User: The target is the DUF6457 domain-containing protein from Dermacoccaceae.

Target sequence: MTDDKPAEPTRKEQQAWLRAVCVEIGVDPDLLDAGLVLDVTKEVAHRFVRPMAPVSSYALGIAVGLAAASGGPVDQKAIADKIVGTLPPASD

Starting minibinder: SPSPAEEAEIERRMRPRLSAEQLALAREIAAFLRQGRLADLEEAVRRNRGLVTRDFVRGATVYLFAMGLSSREVRAAHAIMKKYQVN

This is the structural model for those sequences.
């Protein structure tokens, strides 16, 4: 059977899908800061090694979830900055 | 909210996932959500539960976010759809 793949999803389609995934697994869709996650994965992939980009984003998600479960506002940027801070300096 | 052209494209891309009848139900759900008519939404889902498969619930949830509904609105609709999900 031929693989009849649809056209690459638009940015809006990607966001709608991701928010729907959050609802499916019981995550508040407004808690997931996809832009921040993508920024972290770019830094890890560029400054270290590409396979660690998804793994570090997973670690970020765990940390954000634990902080959110404690209540109060969650400074996701601060958590992300801790991850990025472990990377070697970027090349000029 | 999406423009009419954007709505048409969203629906075109959903047609492989959702049957014509399922897409019509998803549209009705979106309309009731925009009007805050949760009781009417639940009745529409209950009346059409033969369409409310797991794949429908997943596809309709994507559709509702694509159509610009808020997370609170979509989570309310999702809970109702899950209540009547047939498989």

Expert: Every structure and binding effect discussed here is computed, not measured.

User: What does F65V do in the binder's helix 4?

Expert: F65V is inferior to the starting design by the score. Binder Phe65 lies against target Ala16, Arg19, Ala20, Val23 and Pro29, whereas the valine variant has no reliable predicted placement. Valine is probably too small to cover this largely nonpolar patch.

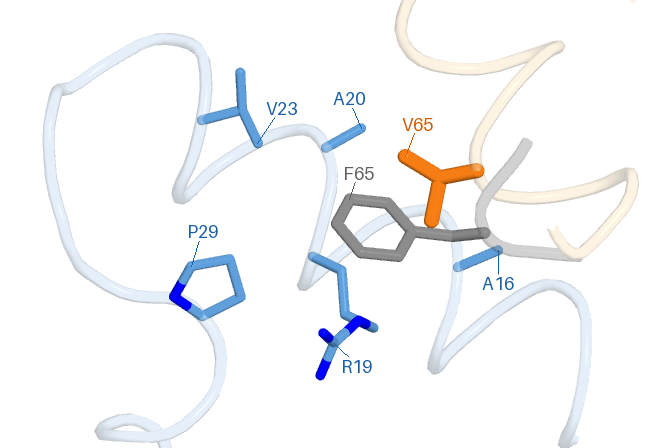
F65V with target Ala16, Arg19, Ala20, Val23 and Pro29, showing the old side chain in gray, the new in orange and target residues in blue. These views use one predicted model apiece and draw its polar contacts as dashes; the discussion ignores those that don't recur across predictions.

User: And S71V, in helix 5?

Expert: By the score, S71V is inferior. Binder Ser71 touches target Pro29 and hydrogen-bonds to Asp30. Valine has no hydroxyl for that bond, which may be why the complex becomes uncertain.

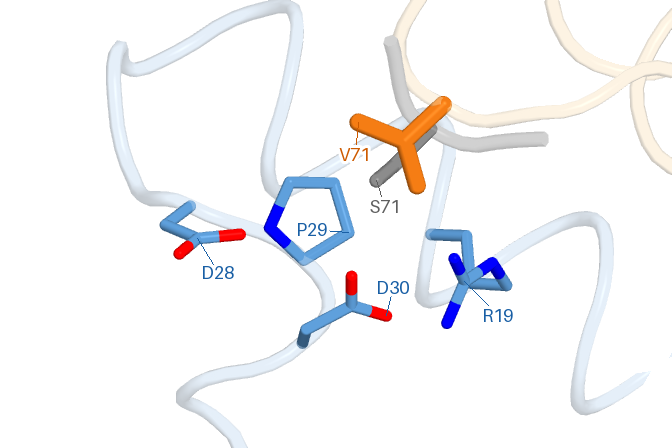
S71V beside target Arg19, Asp28, Pro29 and Asp30.

User: What about S71M?

Expert: S71M is also inferior by the score. Methionine is flexible but cannot reproduce serine's hydrogen bond to target Asp30, and no dependable arrangement emerges.

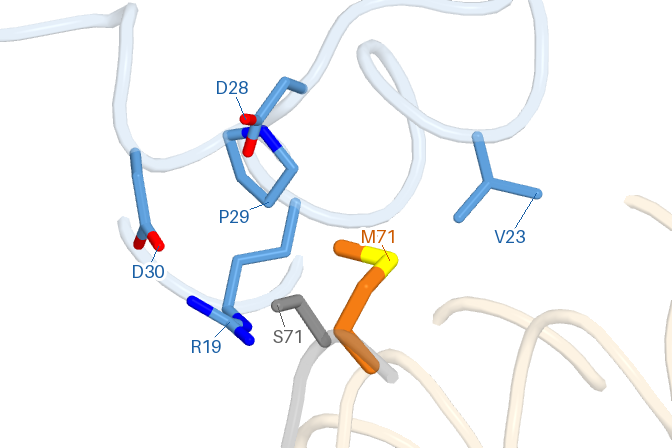
S71M near target Arg19, Pro29 and Asp30.

User: How does R13K fare in helix 1?

Expert: R13K scores about level, so the baseline keeps arginine. Lysine preserves the packing and salt bridge with target Glu13 but drops the hydrogen bonds to the backbone of Ala7 and Glu8, suggesting they add little. Binder Arg58 also gains packing against target Glu24.

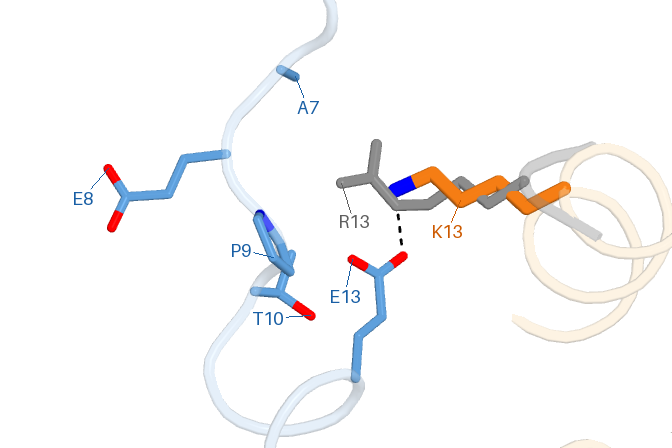
R13K with target Ala7, Glu8 and Glu13.

User: What happens with D55K in helix 4?

Expert: D55K is superior by the score and joins the baseline. Neither side chain touches the target consistently, and binder Glu6 loses its salt bridge to target Lys12, so the contacts do not explain the gain. A more positive binder might suit this acidic target at a distance.

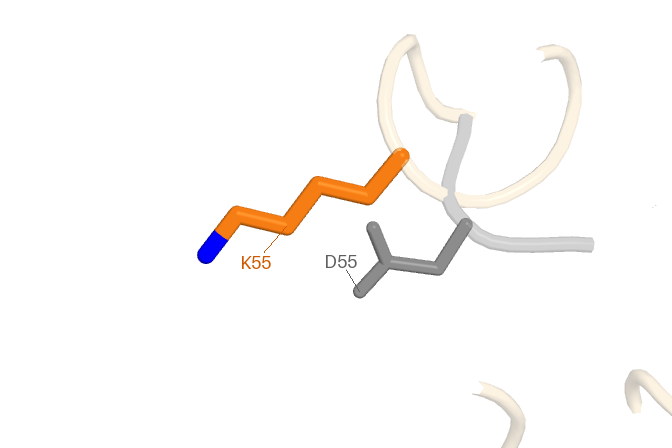
D55K, with no target residue near enough to draw.

User: And the opposite charge swap, R12E, in helix 1?

Expert: R12E leaves the score essentially unchanged and is not kept. Neither residue has a lasting contact with the target.

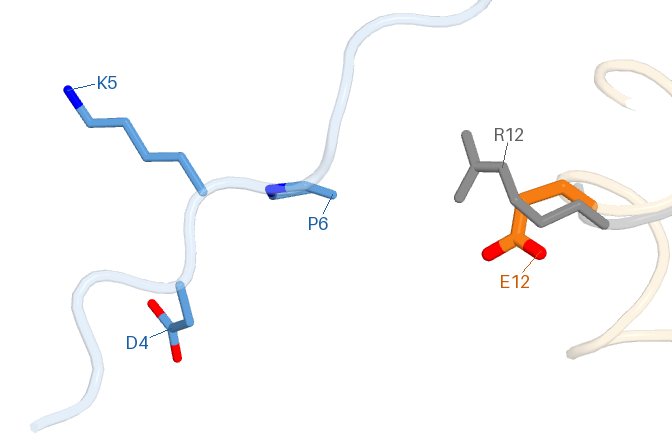
R12E with target Asp4, Lys5 and Pro6.

User: What does F65R do?

Expert: F65R is far inferior by the score. The ring covering the target patch around Ala20 and Val23 is gone, and the binder cannot be placed with confidence. Burying a charge there is probably costly.

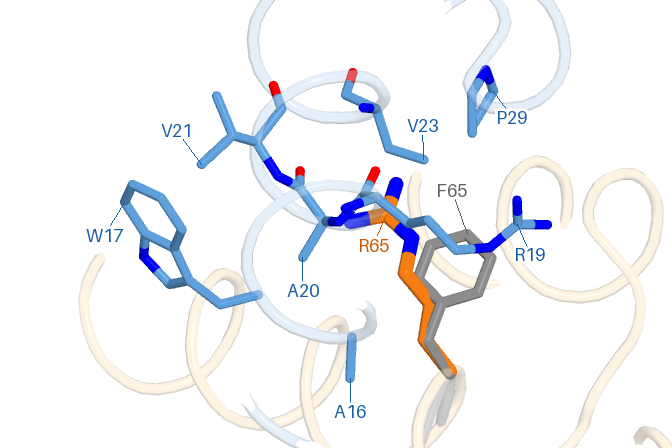
F65R overlaid on the earlier design's pose, with target Ala16, Arg19, Ala20 and Val23.

User: And F65K?

Expert: F65K is likewise far inferior by the score, again with an uncertain complex. Together with valine and arginine, lysine suggests that the patch under binder Phe65 needs both bulk and nonpolar character.

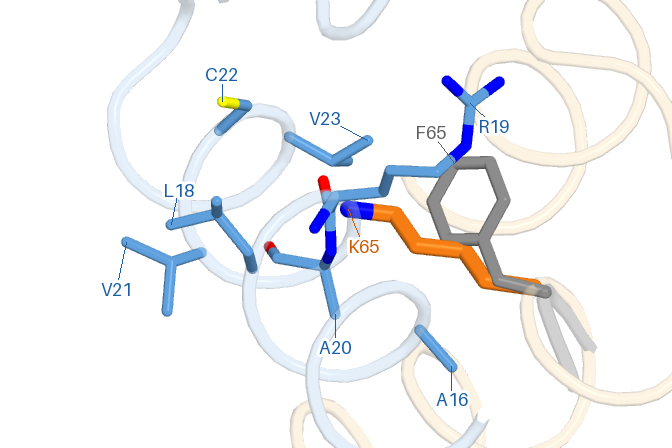
F65K overlaid on the earlier design's pose, with target Ala16, Arg19, Ala20 and Val23.

User: How about R75Y in helix 5?

Expert: By the score, R75Y is far inferior. Binder Arg75 forms a salt bridge with target Asp28, which neutral tyrosine cannot do. The variant has no trustworthy placement, so that charge pair may help anchor the helix.

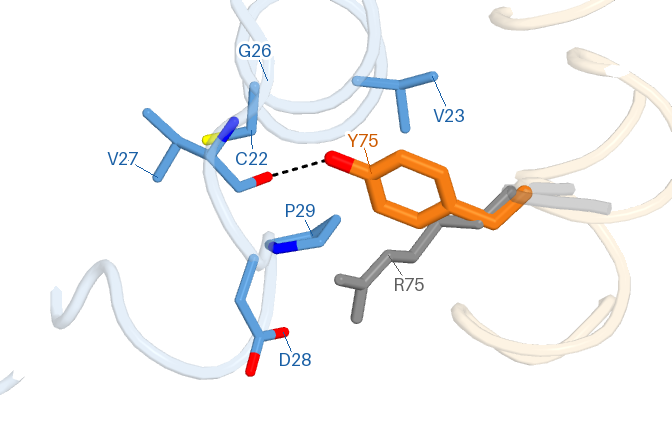
R75Y near target Val23, Asp28 and Pro29.

User: What comes of R58F in helix 4?

Expert: R58F is far superior by the score and is carried forward with D55K. Binder Arg58 forms a salt bridge with target Glu24, while phenylalanine instead rests against target Trp17, Ala20 and Val21. Covering this hydrophobic surface appears to be worth more than the charge pair, for which water competes.

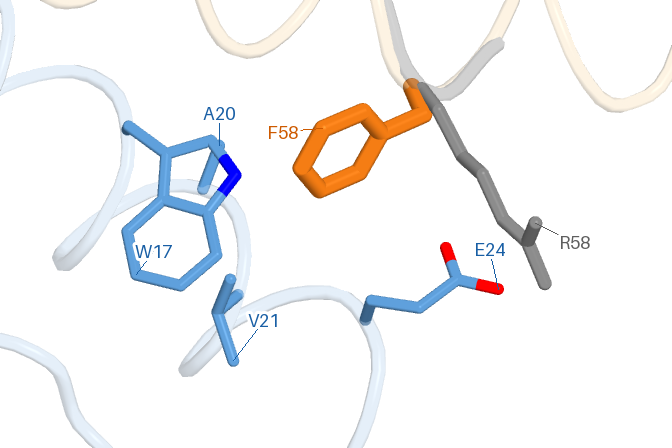
R58F with target Trp17, Ala20, Val21 and Glu24.

User: And R15K in helix 1?

Expert: R15K roughly ties with the baseline and is not adopted. Both residues are positive, and neither engages the target steadily.

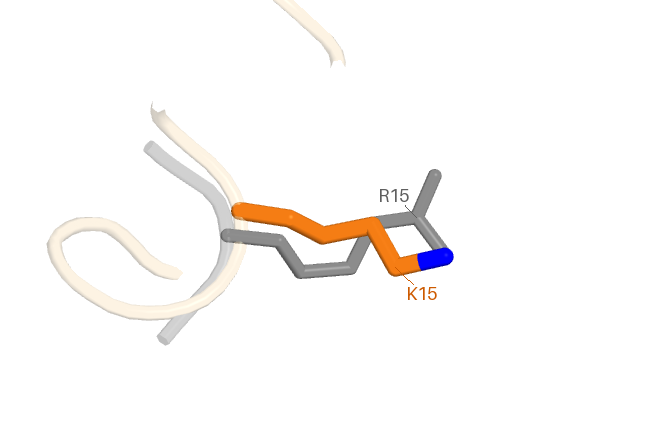
R15K, with no target residue close enough to show.

User: What does S71I do?

Expert: S71I is inferior by the score. In this baseline, binder Ser71 hydrogen-bonds to target Arg19 and Asp30 and touches Pro29. Isoleucine touches the same residues without the bonds. Binder Phe65 also loses target Pro29, and binder Arg75 loses its packing on target Val23 and its bridge to Asp28. Nonpolar contact seems a poor substitute for the hydroxyl.

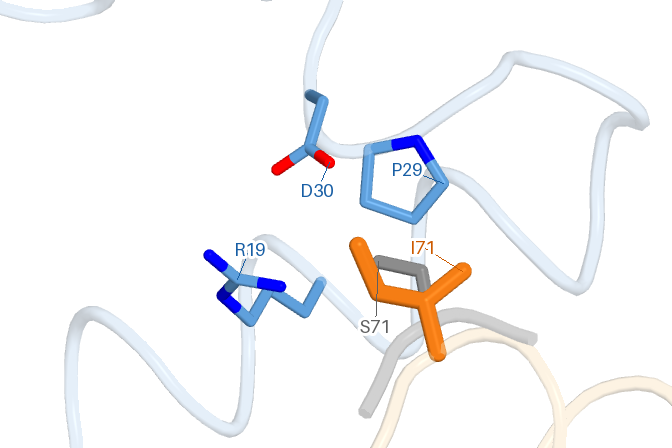
S71I beside target Arg19, Pro29 and Asp30.

User: How does T61I fare in helix 4?

Expert: The T61I variant is inferior by the score. Like threonine, isoleucine sits against target Ala20 and Val23. Binder Phe58 gains contact with target Glu24, while binder Val62 loses target Trp17, but these shifts do not clearly explain the decline.

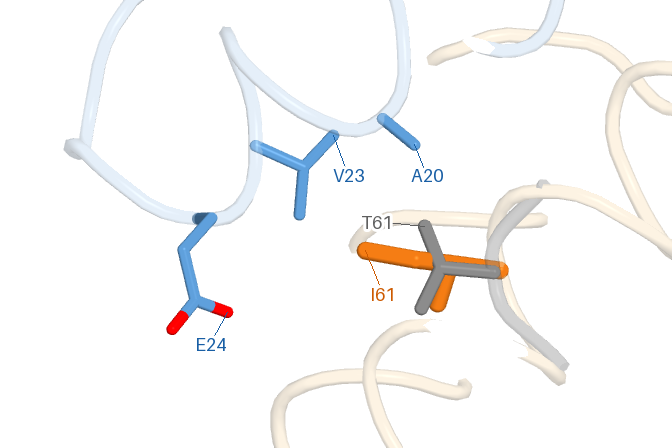
T61I with target Ala20, Val23 and Glu24.

User: And T61L?

Expert: T61L is comparable by the score, so threonine stays. Leucine still meets target Ala20 and Val23, binder Phe58 picks up target Glu24, and binder Val62 parts from target Ala16. Leucine branches farther from the backbone than isoleucine, which may make its bulk easier to fit.

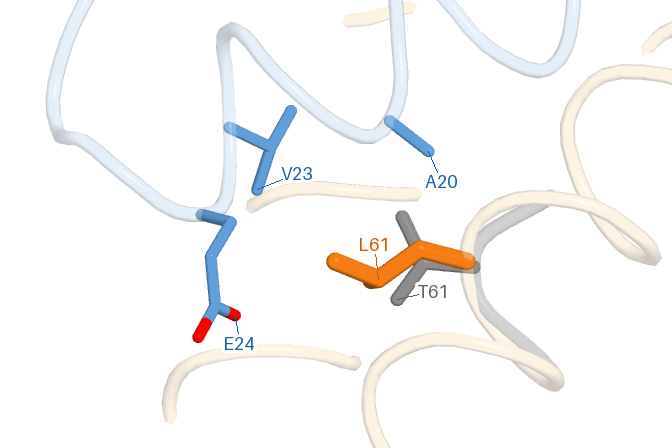
T61L with target Ala20, Val23 and Glu24.

User: What about F58W?

Expert: F58W proves far inferior by the score. Tryptophan contacts target Trp17, Ala20 and Val21 just as phenylalanine does, and binder Arg75 adds packing against target Asp28. The contacts leave the drop unexplained, though the larger ring may fit less comfortably.

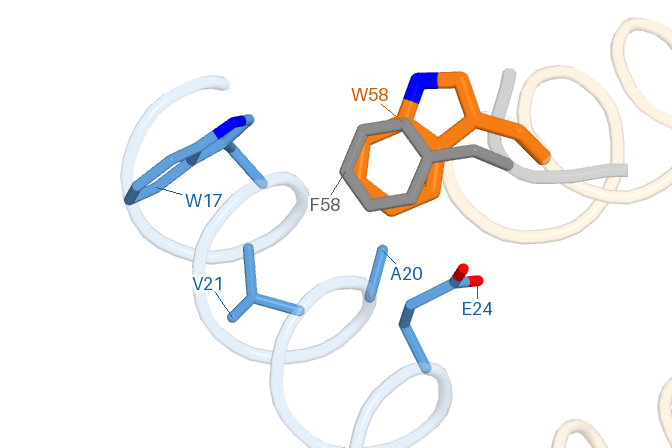
F58W beside target Trp17, Ala20, Val21 and Glu24.

User: What happens with T61H?

Expert: By the score, T61H is far inferior. Histidine keeps target Ala20 but loses Val23, and binder Val62 comes away from target Trp17 and Ala20. A polar ring probably suits this close, nonpolar spot badly.

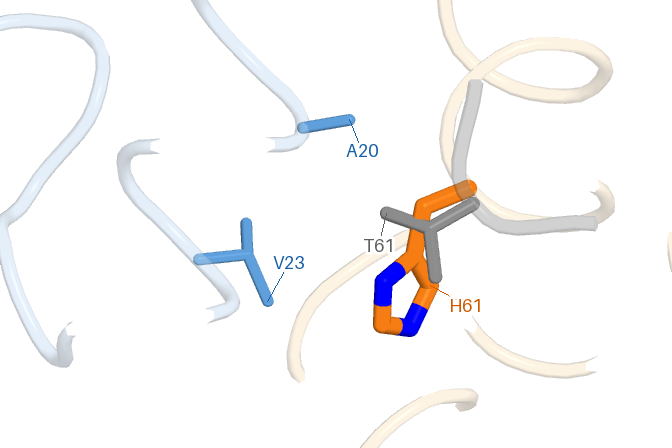
T61H with target Ala20 and Val23.

User: And A66L in helix 4?

Expert: A66L is superior by the score, and the mutation enters the baseline. Binder Ala66 only grazes target Lys12 and Ala16, whereas leucine settles against Glu13 and Ala16, plausibly filling unused space. Binder Arg75 gains packing on target Asp28, while binder Val62 loses target Trp17.

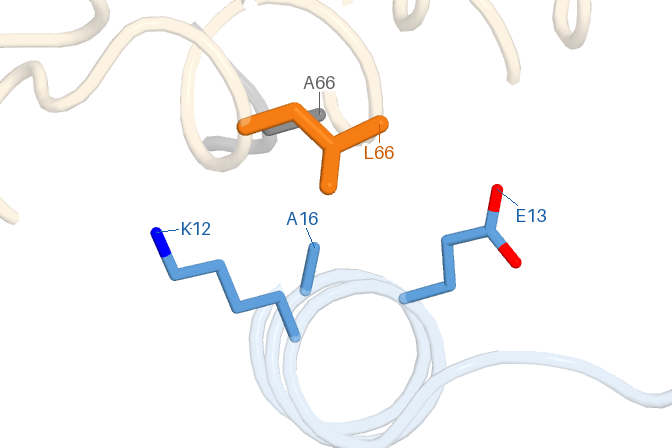
A66L near target Lys12, Glu13 and Ala16.

User: How does S71T do?

Expert: S71T scores about the same, so serine remains. Threonine retains the hydrogen bonds to target Arg19 and Asp30 and the contact with Pro29, although binder Phe65 loses target Pro29 and binder Arg75 loses its packing and bridge with target Asp28. Of the replacements tried here, only this one keeps a hydroxyl, which may be why it is tolerated.

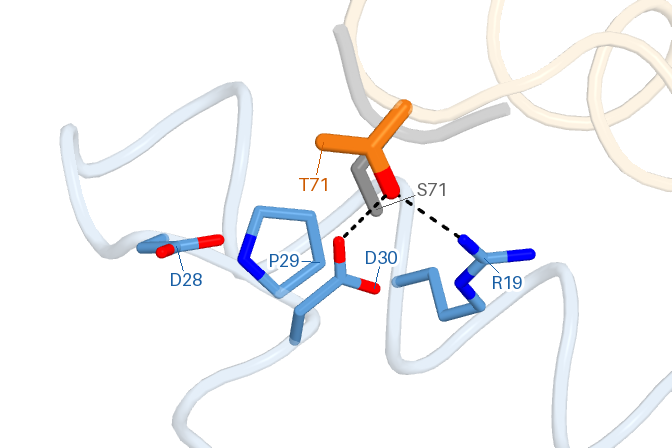
S71T with target Arg19, Asp28, Pro29 and Asp30.

User: What about T61F?

Expert: T61F is inferior by the score. The ring maintains contact with target Ala20 and Val23, and binder Phe58 reaches target Glu24, but binder Val62 loses target Ala16 and Ala20. The added bulk may prop its neighbor away from the target.

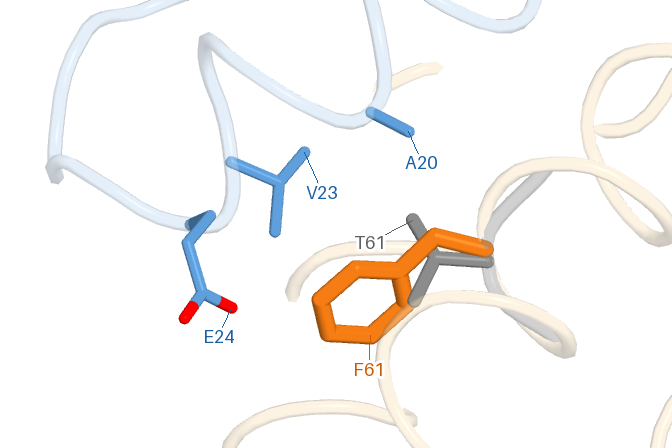
T61F beside target Ala20, Val23 and Glu24.

User: Which design is best overall?

Expert: The D55K/R58F/A66L variant, which is far superior to the start by the score and has a confidently predicted interface.

Its sequence: SPSPAEEAEIERRMRPRLSAEQLALAREIAAFLRQGRLADLEEAVRRNRGLVTRKFVFGATVYLFLMGLSSREVRAAHAIMKKYQVN

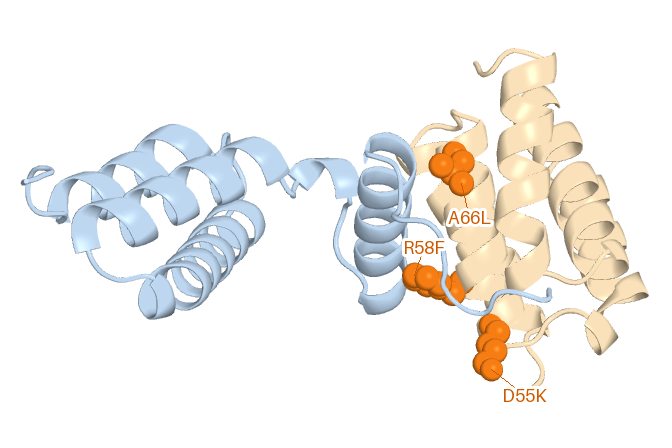
The whole final complex, with the target pale blue, the binder pale orange and the D55K/R58F/A66L side chains as orange spheres.

User: What does this target want from a binder?

Expert: The predictions favor a closely fitted, mostly nonpolar face on binder helix 4. Binder Phe58 covers target Trp17, Ala20 and Val21, binder Phe65 spans the patch around target Ala16, Ala20 and Val23, and binder Leu66 extends the packing to target Glu13. Between the rings sit the binder's compact Thr61 and Val62, with leucine tolerated at 61, while binder His78 meets target Val23 from helix 5.

Around that core, they favor a small hydroxyl side chain at binder position 71 for target Arg19 and Asp30, and accept arginine or lysine at 13 for target Glu13. Arginine is preferred to tyrosine at binder position 75, near target Asp28, though S71T suggests the salt bridge itself can be spared. Lysine is preferred to aspartate at binder position 55 despite having no steady contact.

For predicted binding, avoid shrinking or charging the binder's Phe65, removing the hydroxyl at 71, or placing tyrosine at 75, tryptophan at 58, or isoleucine or a ring at 61.